Biochemist: The target is a peptidoglycan binding-like domain-containing protein from Actinomycetes.

Target sequence: MPLQSPLFVDDARLNACLVQDSAHVTQGSSGPHVAKIQLALLMIDGLAIDPAEIDAESYGASTASAVLAFKTARSILGPGQVTPDDIVGKRTVAALDAELLTKQSALDGIPQDYCGNENEAIA

Starting minibinder: MDEKFLRAVLEAAKAGKEEPPEDVRAQLKKYGFKILATDYYDKKSGREVIFVMLYSYKSGRVISFIADDLTEDDLKKIMKELQ

Folding the sequences together gives this model.
């Protein structure tokens, strides 16, 4: 299935991650697709990411730690792995997308708290 | 001061999936925020909407909303909460 969340659906780089092993996203990557991963992690789990990495749209150590935490909490493993790594591959991008859709089901709702880590859609 | 922030958010939302102009992004960053907006086809409404995420460098928090039907009063509420 292609990615479906508003944040991911039109991002060609993240959609490639869903179908091509060579398109995984890892430390050293930068750009709009990294920014979307970072914001998804913040929106879903409220994971702390260094503001400098957010500003630079850069997959650094802080982003990698947040990805690892997301995957660990969900036991997301690649083939032959016994522990999660800190790489956004097919299974991770799909999991992020599915959870974004769950959060985004409230897109027609009224904001409850602008300062909270549990984000709601605002009409 | 709050009028400049409101204008910057509206301008960024108009950009949709394209990157907002550098001056708009700089203005939002001056207020301590990073914005990401994208066009999204909403199957429920059968129309294209603008989905916005607004990140605070100060708090490390993010808020998301649909910008298409946003009123000036809604933006003022968002600004009050995020300043």
């Amino acid at each position: 299935m292609p990615l479906q969340s508003p944040l991911f659906v039109d991002d060609a780089r993240l959609n490639a991650c869903l179908v091509q092993d060579s398109a995984h996203v890892t430390q050293g990557s930068s750009g709009p697709h990294v920014a979307k991963i970072q914001l998804a992690l913040l929106m879903i789990d409220g994971l702390a990411i260094d503001p400098a990495e957010i500003d630079a749209e850069s997959y650094g150590a802080s982003t990698a730690s947040a990805v690892l935490a997301f995957k660990t909490a969900r036991s997301i493993l690649g083939p032959g792995q016994v522990t999660p790594d800190d790489i956004v591959g097919k299974r991770t991008v799909a999991a992020l997308d599915a959870e974004l859709l769950t959060k985004q089901s409230a897109l027609d709702g009224i904001p409850q708290d602008y300062c909270g880590n549990e984000n709601e859609a605002i009409a | 001061m709050d009028e400049k922030f409101l204008r910057a958010v509206l301008e960024a939302a108009k950009a949709g999936k394209e990157e907002p102009p550098e001056d708009v992004r700089a203005q939002l960053k001056k207020y301590g925020f990073k914005i990401l907006a994208t066009d999204y086809y909403d199957k429920k409404s059968g129309r294209e909407v603008i989905f916005v995420m607004l990140y605070s460098y100060k708090s490390g928090r993010v808020i998301s909303f649909i910008a298409d039907d946003l009123t000036e009063d809604d933006l003022k509420k968002i600004m009050k909460e995020l300043q």

Structural biologist: All structures and binding outcomes here are computed rather than measured.

Biochemist: Is the binder mutant R61K/I66T likely to gain or lose affinity?

Structural biologist: It is predicted to lose affinity. On the binder's third strand, R61 lies against target C115 and I66 against target L107. Neither replacement keeps a steady contact, and the binder shifts, losing some packing on target P6 and L7. Smaller, polar threonine may suit a leucine neighbour poorly, but either mutation could be responsible.

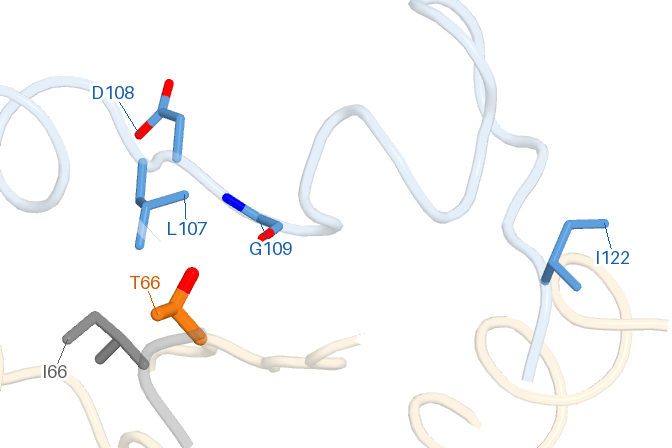
I66T near target L107 and I122, with the old side chain gray, the new one orange and target residues blue. Throughout, dashed lines are the polar contacts of just the one model drawn; the description keeps to bonds found in a majority of the models.

Biochemist: Is it correct to say that K44I/Y57L outperforms the starting design?

Structural biologist: No, it is predicted to underperform badly. Both are binder loop positions: K44 only grazes target S105, while Y57 rests on target D55 and hydrogen-bonds to it. The mutant has no reliable modelled placement. Losing the tyrosine is the likelier cause, since leucine offers neither ring nor hydroxyl.

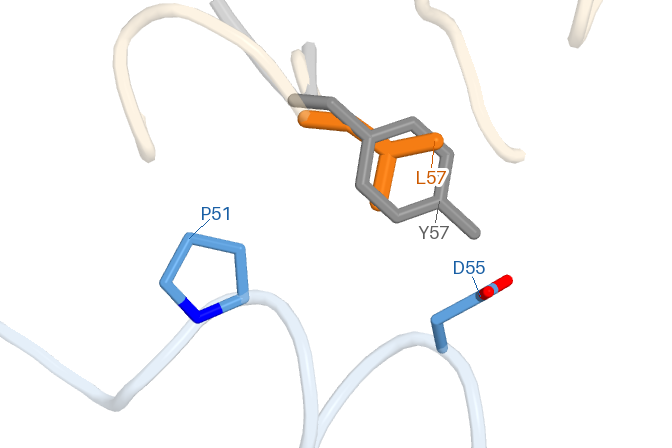
Y57L with target P51 and D55.

Biochemist: Is A8K/K44Y an improvement over the starting design?

Structural biologist: Yes, a predicted improvement, and it becomes the best design so far. The contacts don't explain why. Position 8, in the binder's first helix, has no steady target contact before or after, Y44 gives up the light touch on target S105, and binder L36 loses target L7.

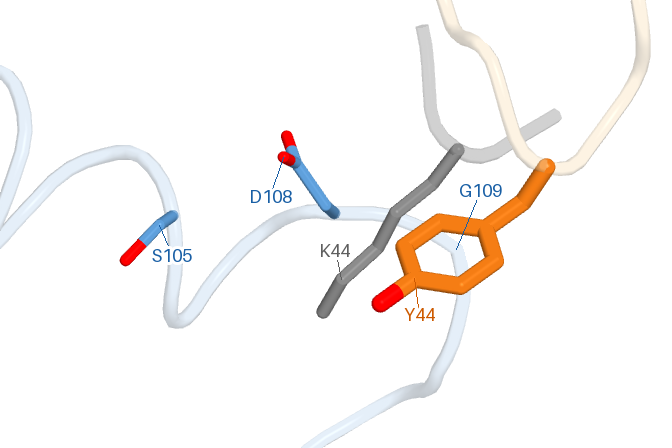
K44Y with target S105, D108 and G109.

Biochemist: On that new background, does V62L/S64A/K77R gain or lose affinity?

Structural biologist: It is expected to lose a great deal. Binder V62, on the third strand, packs against target L42 and M43, and leucine also reaches target L39. But the binder sits differently: position 64 trades light contact with target M43 and L107 for Y114 and C115, and R77, in the third helix, brushes C115. Extra bulk at 62 may disturb the fit, though three changes blur the cause.

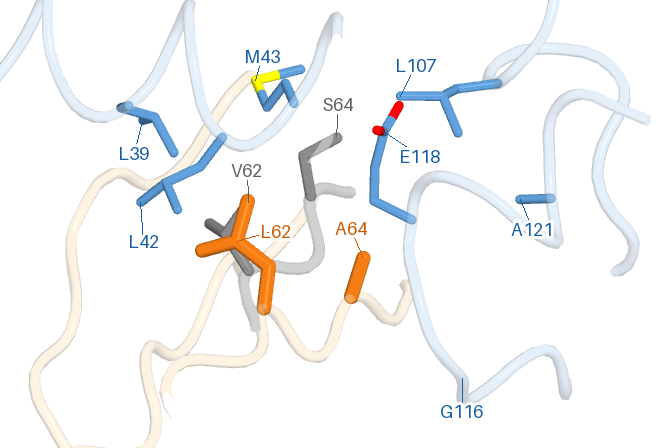
V62L and S64A with target residues including L39, L42, M43 and L107.

Biochemist: Would Y44T/F65W outperform the best design so far?

Structural biologist: No, it falls far short in the prediction. Binder position 44 makes no steady contact either way. On the third strand, F65 just touches target L107, whereas tryptophan finds no lasting partner. The binder moves, and its L36 swaps target K36 for L7. The larger ring may be hard to accommodate.

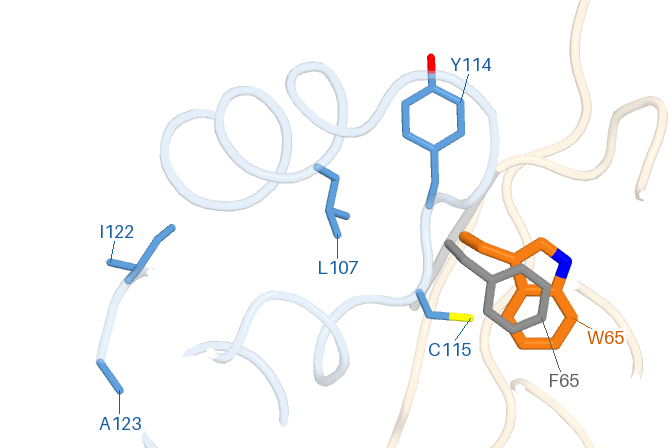
F65W with target residues including L107, Y114 and I122.

Biochemist: Is L36Y/I63M an improvement?

Structural biologist: Yes, by prediction, and both mutations carry forward. On the binder's first strand, L36 packs against target A35, K36 and L39; tyrosine keeps the last two and reaches L7 instead of A35. Position 63, on the third strand, grazes target M43 either way. With a shift in placement, binder K34 hydrogen-bonds to the backbone of target I54 instead of packing on it. A broad ring plausibly bridges the target's loop and helix better, but its effect isn't isolated.

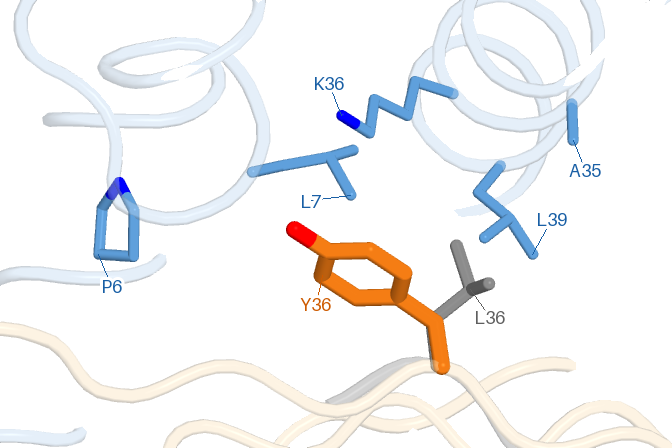
L36Y with target P6, L7, A35, K36 and L39.

Biochemist: What happens to affinity with Y44K/S64D?

Structural biologist: Predicted affinity holds, so the best design so far stays. Binder K44 forms a salt bridge with target D108, where tyrosine had no steady contact, and D64 presses on target M43, which serine only skims. An exposed salt bridge may be worth little, or an acid beside methionine may cancel the gain.

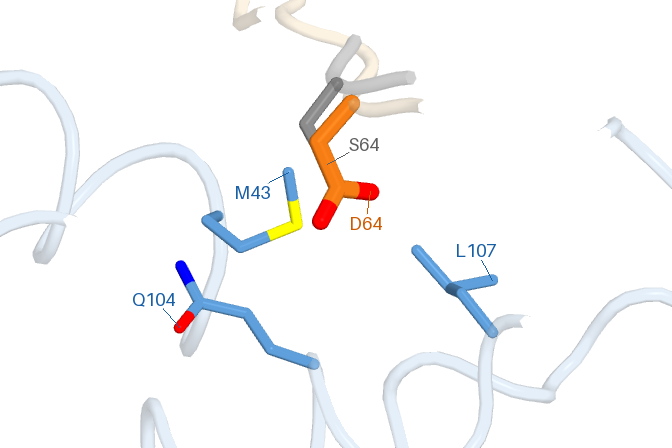
S64D with target M43, Q104 and L107.

Biochemist: Is it correct that D23E/Y44K outperforms the best design so far?

Structural biologist: No, modelled performance is on par. Neither binder position 23, in the second helix, nor 44 holds a target contact before or after. The bridge to target D108 doesn't recur, so it looks unreliable.

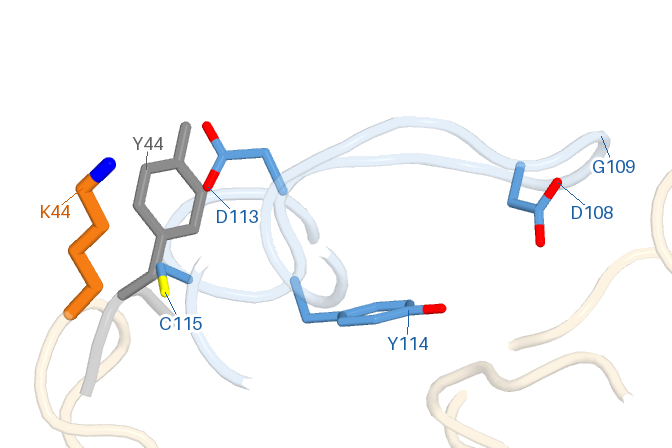
Y44K with target residues including D108, D113 and Y114.

Biochemist: Does Y57K/R61E improve the design?

Structural biologist: No, it is a large predicted step backward, with no trustworthy bound arrangement. Binder R61 has no steady contact by now, so suspicion falls on removing Y57 from target D55. Lysine could pair with aspartate in principle, but it lacks the flat packing surface. The charge reversal at 61 may also contribute.

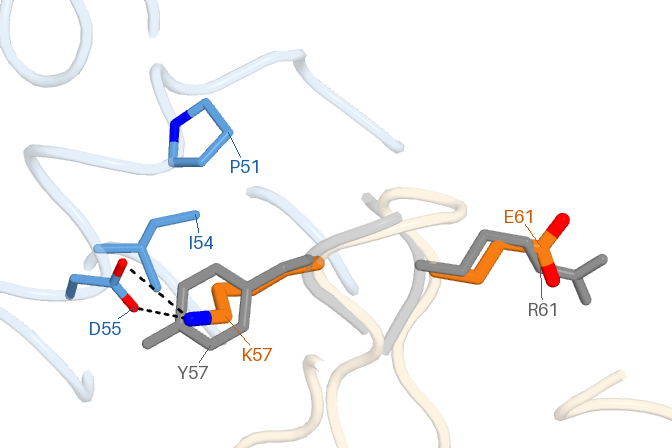
Y57K and R61E with target P51, I54 and D55.

Biochemist: Is K29H/M53I/V62Y likely to gain or lose affinity?

Structural biologist: Likely to lose it heavily. In the binder's second helix, K29 forms a salt bridge with target D55; histidine substitutes a hydrogen bond and packing. On the second strand, M53 spans target L7, L39 and M43, but shorter, branched isoleucine misses L7. Y62 keeps target L42 and M43 and adds N119 and A121, while the binder shifts and its K34 loses the backbone hydrogen bond. Any of the three could hurt.

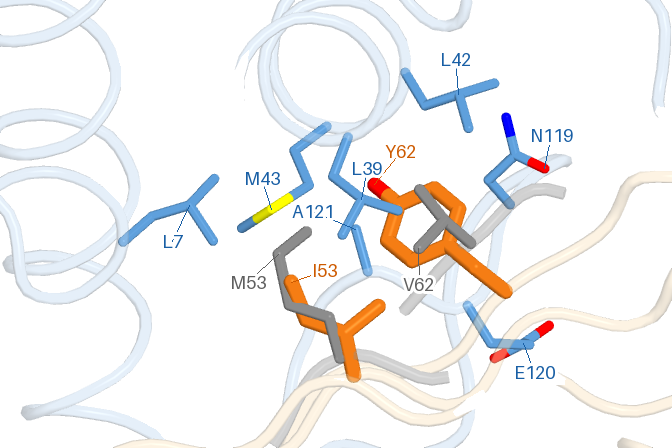
V62Y and M53I with target residues including L7, L39, L42 and M43.

Biochemist: Does Y57L/M63E outperform the best design so far?

Structural biologist: No, it is computed to do far worse. Binder L57 packs on target P51 and D55 but cannot keep tyrosine's hydrogen bond. E63 loses methionine's light contact with target M43, and binder Y36 and F51 let go of target L39 and L7, respectively. Both the missing ring and a charge near a hydrophobic patch are plausible causes.

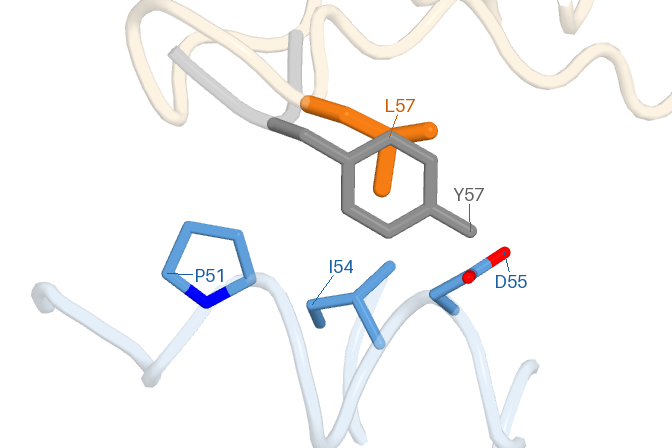
Y57L with target P51, I54 and D55.

Biochemist: Is Y57F/I66F an improvement?

Structural biologist: No, it is predicted to be on par and isn't carried forward. Binder F57 lacks the hydrogen bond to target D55 but packs on P51, I54 and D55. Binder F66 reaches target L107, which isoleucine no longer holds. That suggests the ring at 57 matters more than the hydroxyl, although F66 could be compensating.

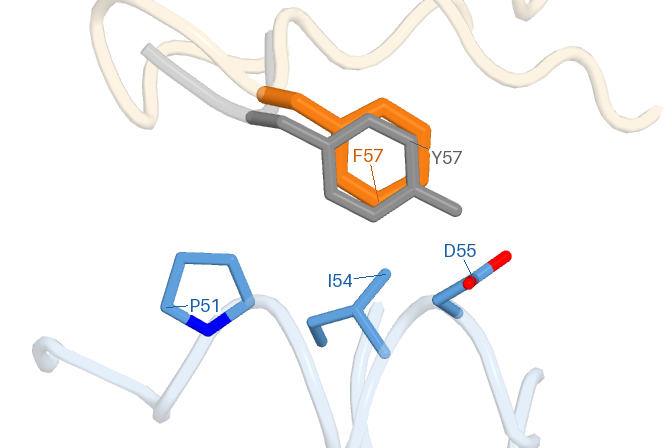
Y57F with target P51, I54 and D55.

Biochemist: Does D39L/Y44K/E72P gain or lose affinity?

Structural biologist: It gains predicted affinity and becomes the best design so far. Binder D39, on the first strand, sits close to target D10; leucine removes that like-charge pairing and only brushes D10. The restored K44 grazes target S105, and position 72, in the third helix, has no steady contact either way. The binder shifts, so its E18 forms a salt bridge with target K36 and its Y40 packs on target V9. Since both earlier Y44K mutants are neutral, relief of repulsion is an attractive explanation, though proline may contribute.

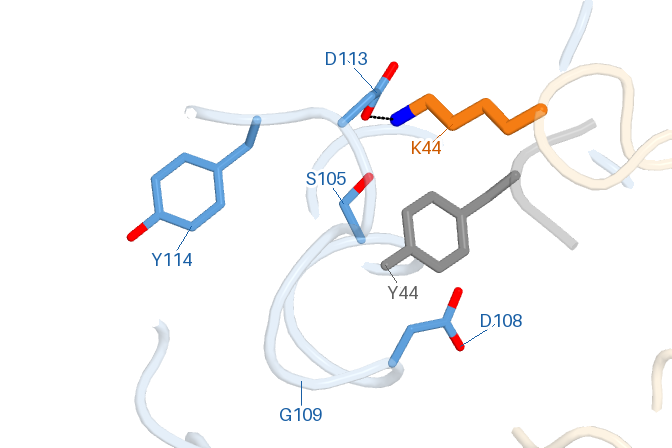
Y44K with target residues including S105, D108 and Y114.

Biochemist: Is it correct that E18S/F51L outperforms that design?

Structural biologist: No, it underperforms in the prediction. Serine in the binder's loop gives up E18's salt bridge to target K36. At 51, on the second strand, leucine still packs on target P6. As the binder moves, its Y36 gains a hydrogen bond to target K36, but its Y40 and M53 lose target V9 and L39, respectively. The lost charge pair or the smaller side chain could account for the drop.

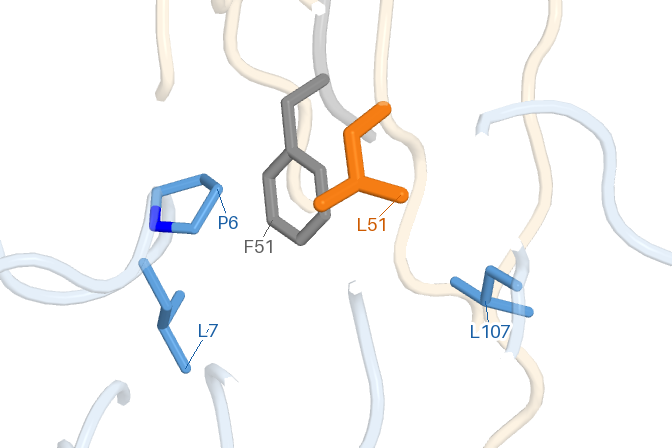
F51L with target P6, L7 and L107.

Biochemist: Is Y36W/Y40L an improvement?

Structural biologist: No, predicted binding is about level, so neither mutation is kept. On the first strand, W36 covers the same target L7, K36 and L39 as tyrosine. L40 keeps target P6 but trades V9 for Y114. The binder shifts, and its Y41 makes a backbone hydrogen bond with target C115. These positions seem to tolerate some change in size.

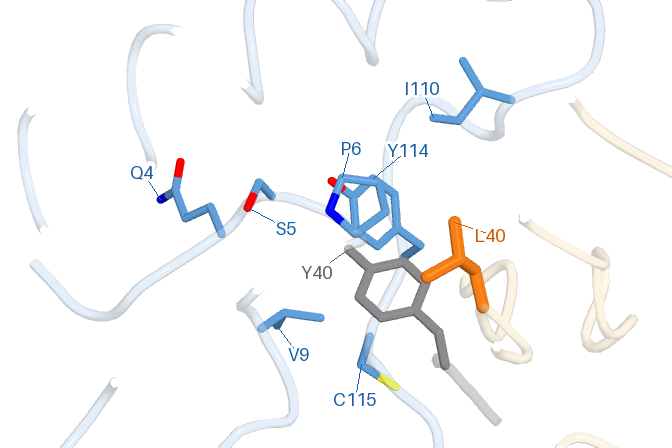
Y40L with target residues including P6, V9, Y114 and C115.

Biochemist: Is E19I/Y57K likely to gain or lose affinity?

Structural biologist: It is expected to lose sharply, and no dependable complex emerges. Isoleucine removes a binder loop acid that lies near target E57, which might seem helpful. But lysine again replaces the ring that rests on and hydrogen-bonds to target D55, and that loss probably dominates.

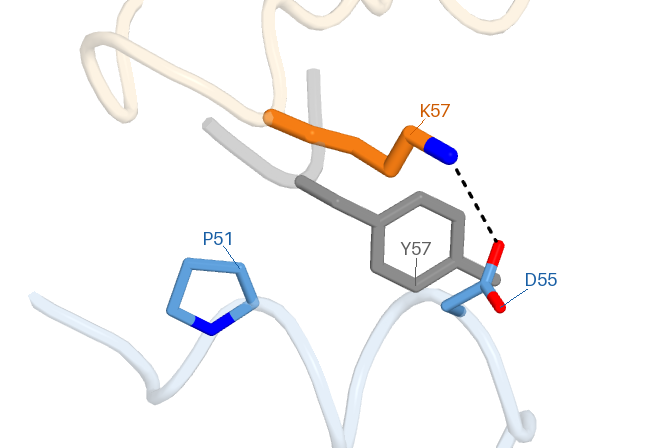
Y57K with target P51 and D55.

Biochemist: Which design is best overall?

Structural biologist: The one carrying A8K/L36Y/D39L/I63M/E72P, with position 44 back to lysine. It is predicted to bind far better than the start, with a confidently modelled interface.

Final sequence: MDEKFLRKVLEAAKAGKEEPPEDVRAQLKKYGFKIYATLYYDKKSGREVIFVMLYSYKSGRVMSFIADDLTPDDLKKIMKELQ

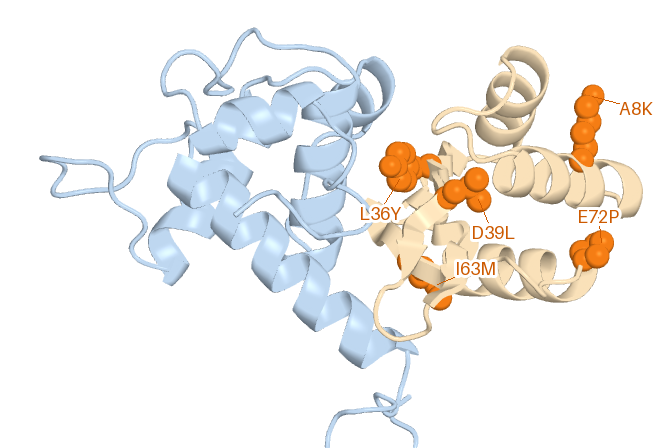
The final complex, with the target pale blue, the binder pale orange and side chains that differ from the start as orange spheres.

Biochemist: What does this target want from a binder?

Structural biologist: The predictions favor a hydrophobic sheet face over target L7, L39, L42, M43 and I54, supplied by an aromatic residue at binder 36, flexible M53, Y55 and compact V62. Binder Y40 and F51 cover target P6, with Y40 also reaching V9. The clearest preference is an aromatic ring at binder 57, against target D55. Around that core, they favor complementary charges: binder K29 with target D55, K34 with target E57, and E18 with target K36.

They disfavor leucine or lysine at binder 57 and, more tentatively, larger residues at 62 or 65 and an acid at 63 or at 39, next to target D10. Because every mutant combines changes, these preferences remain inferences.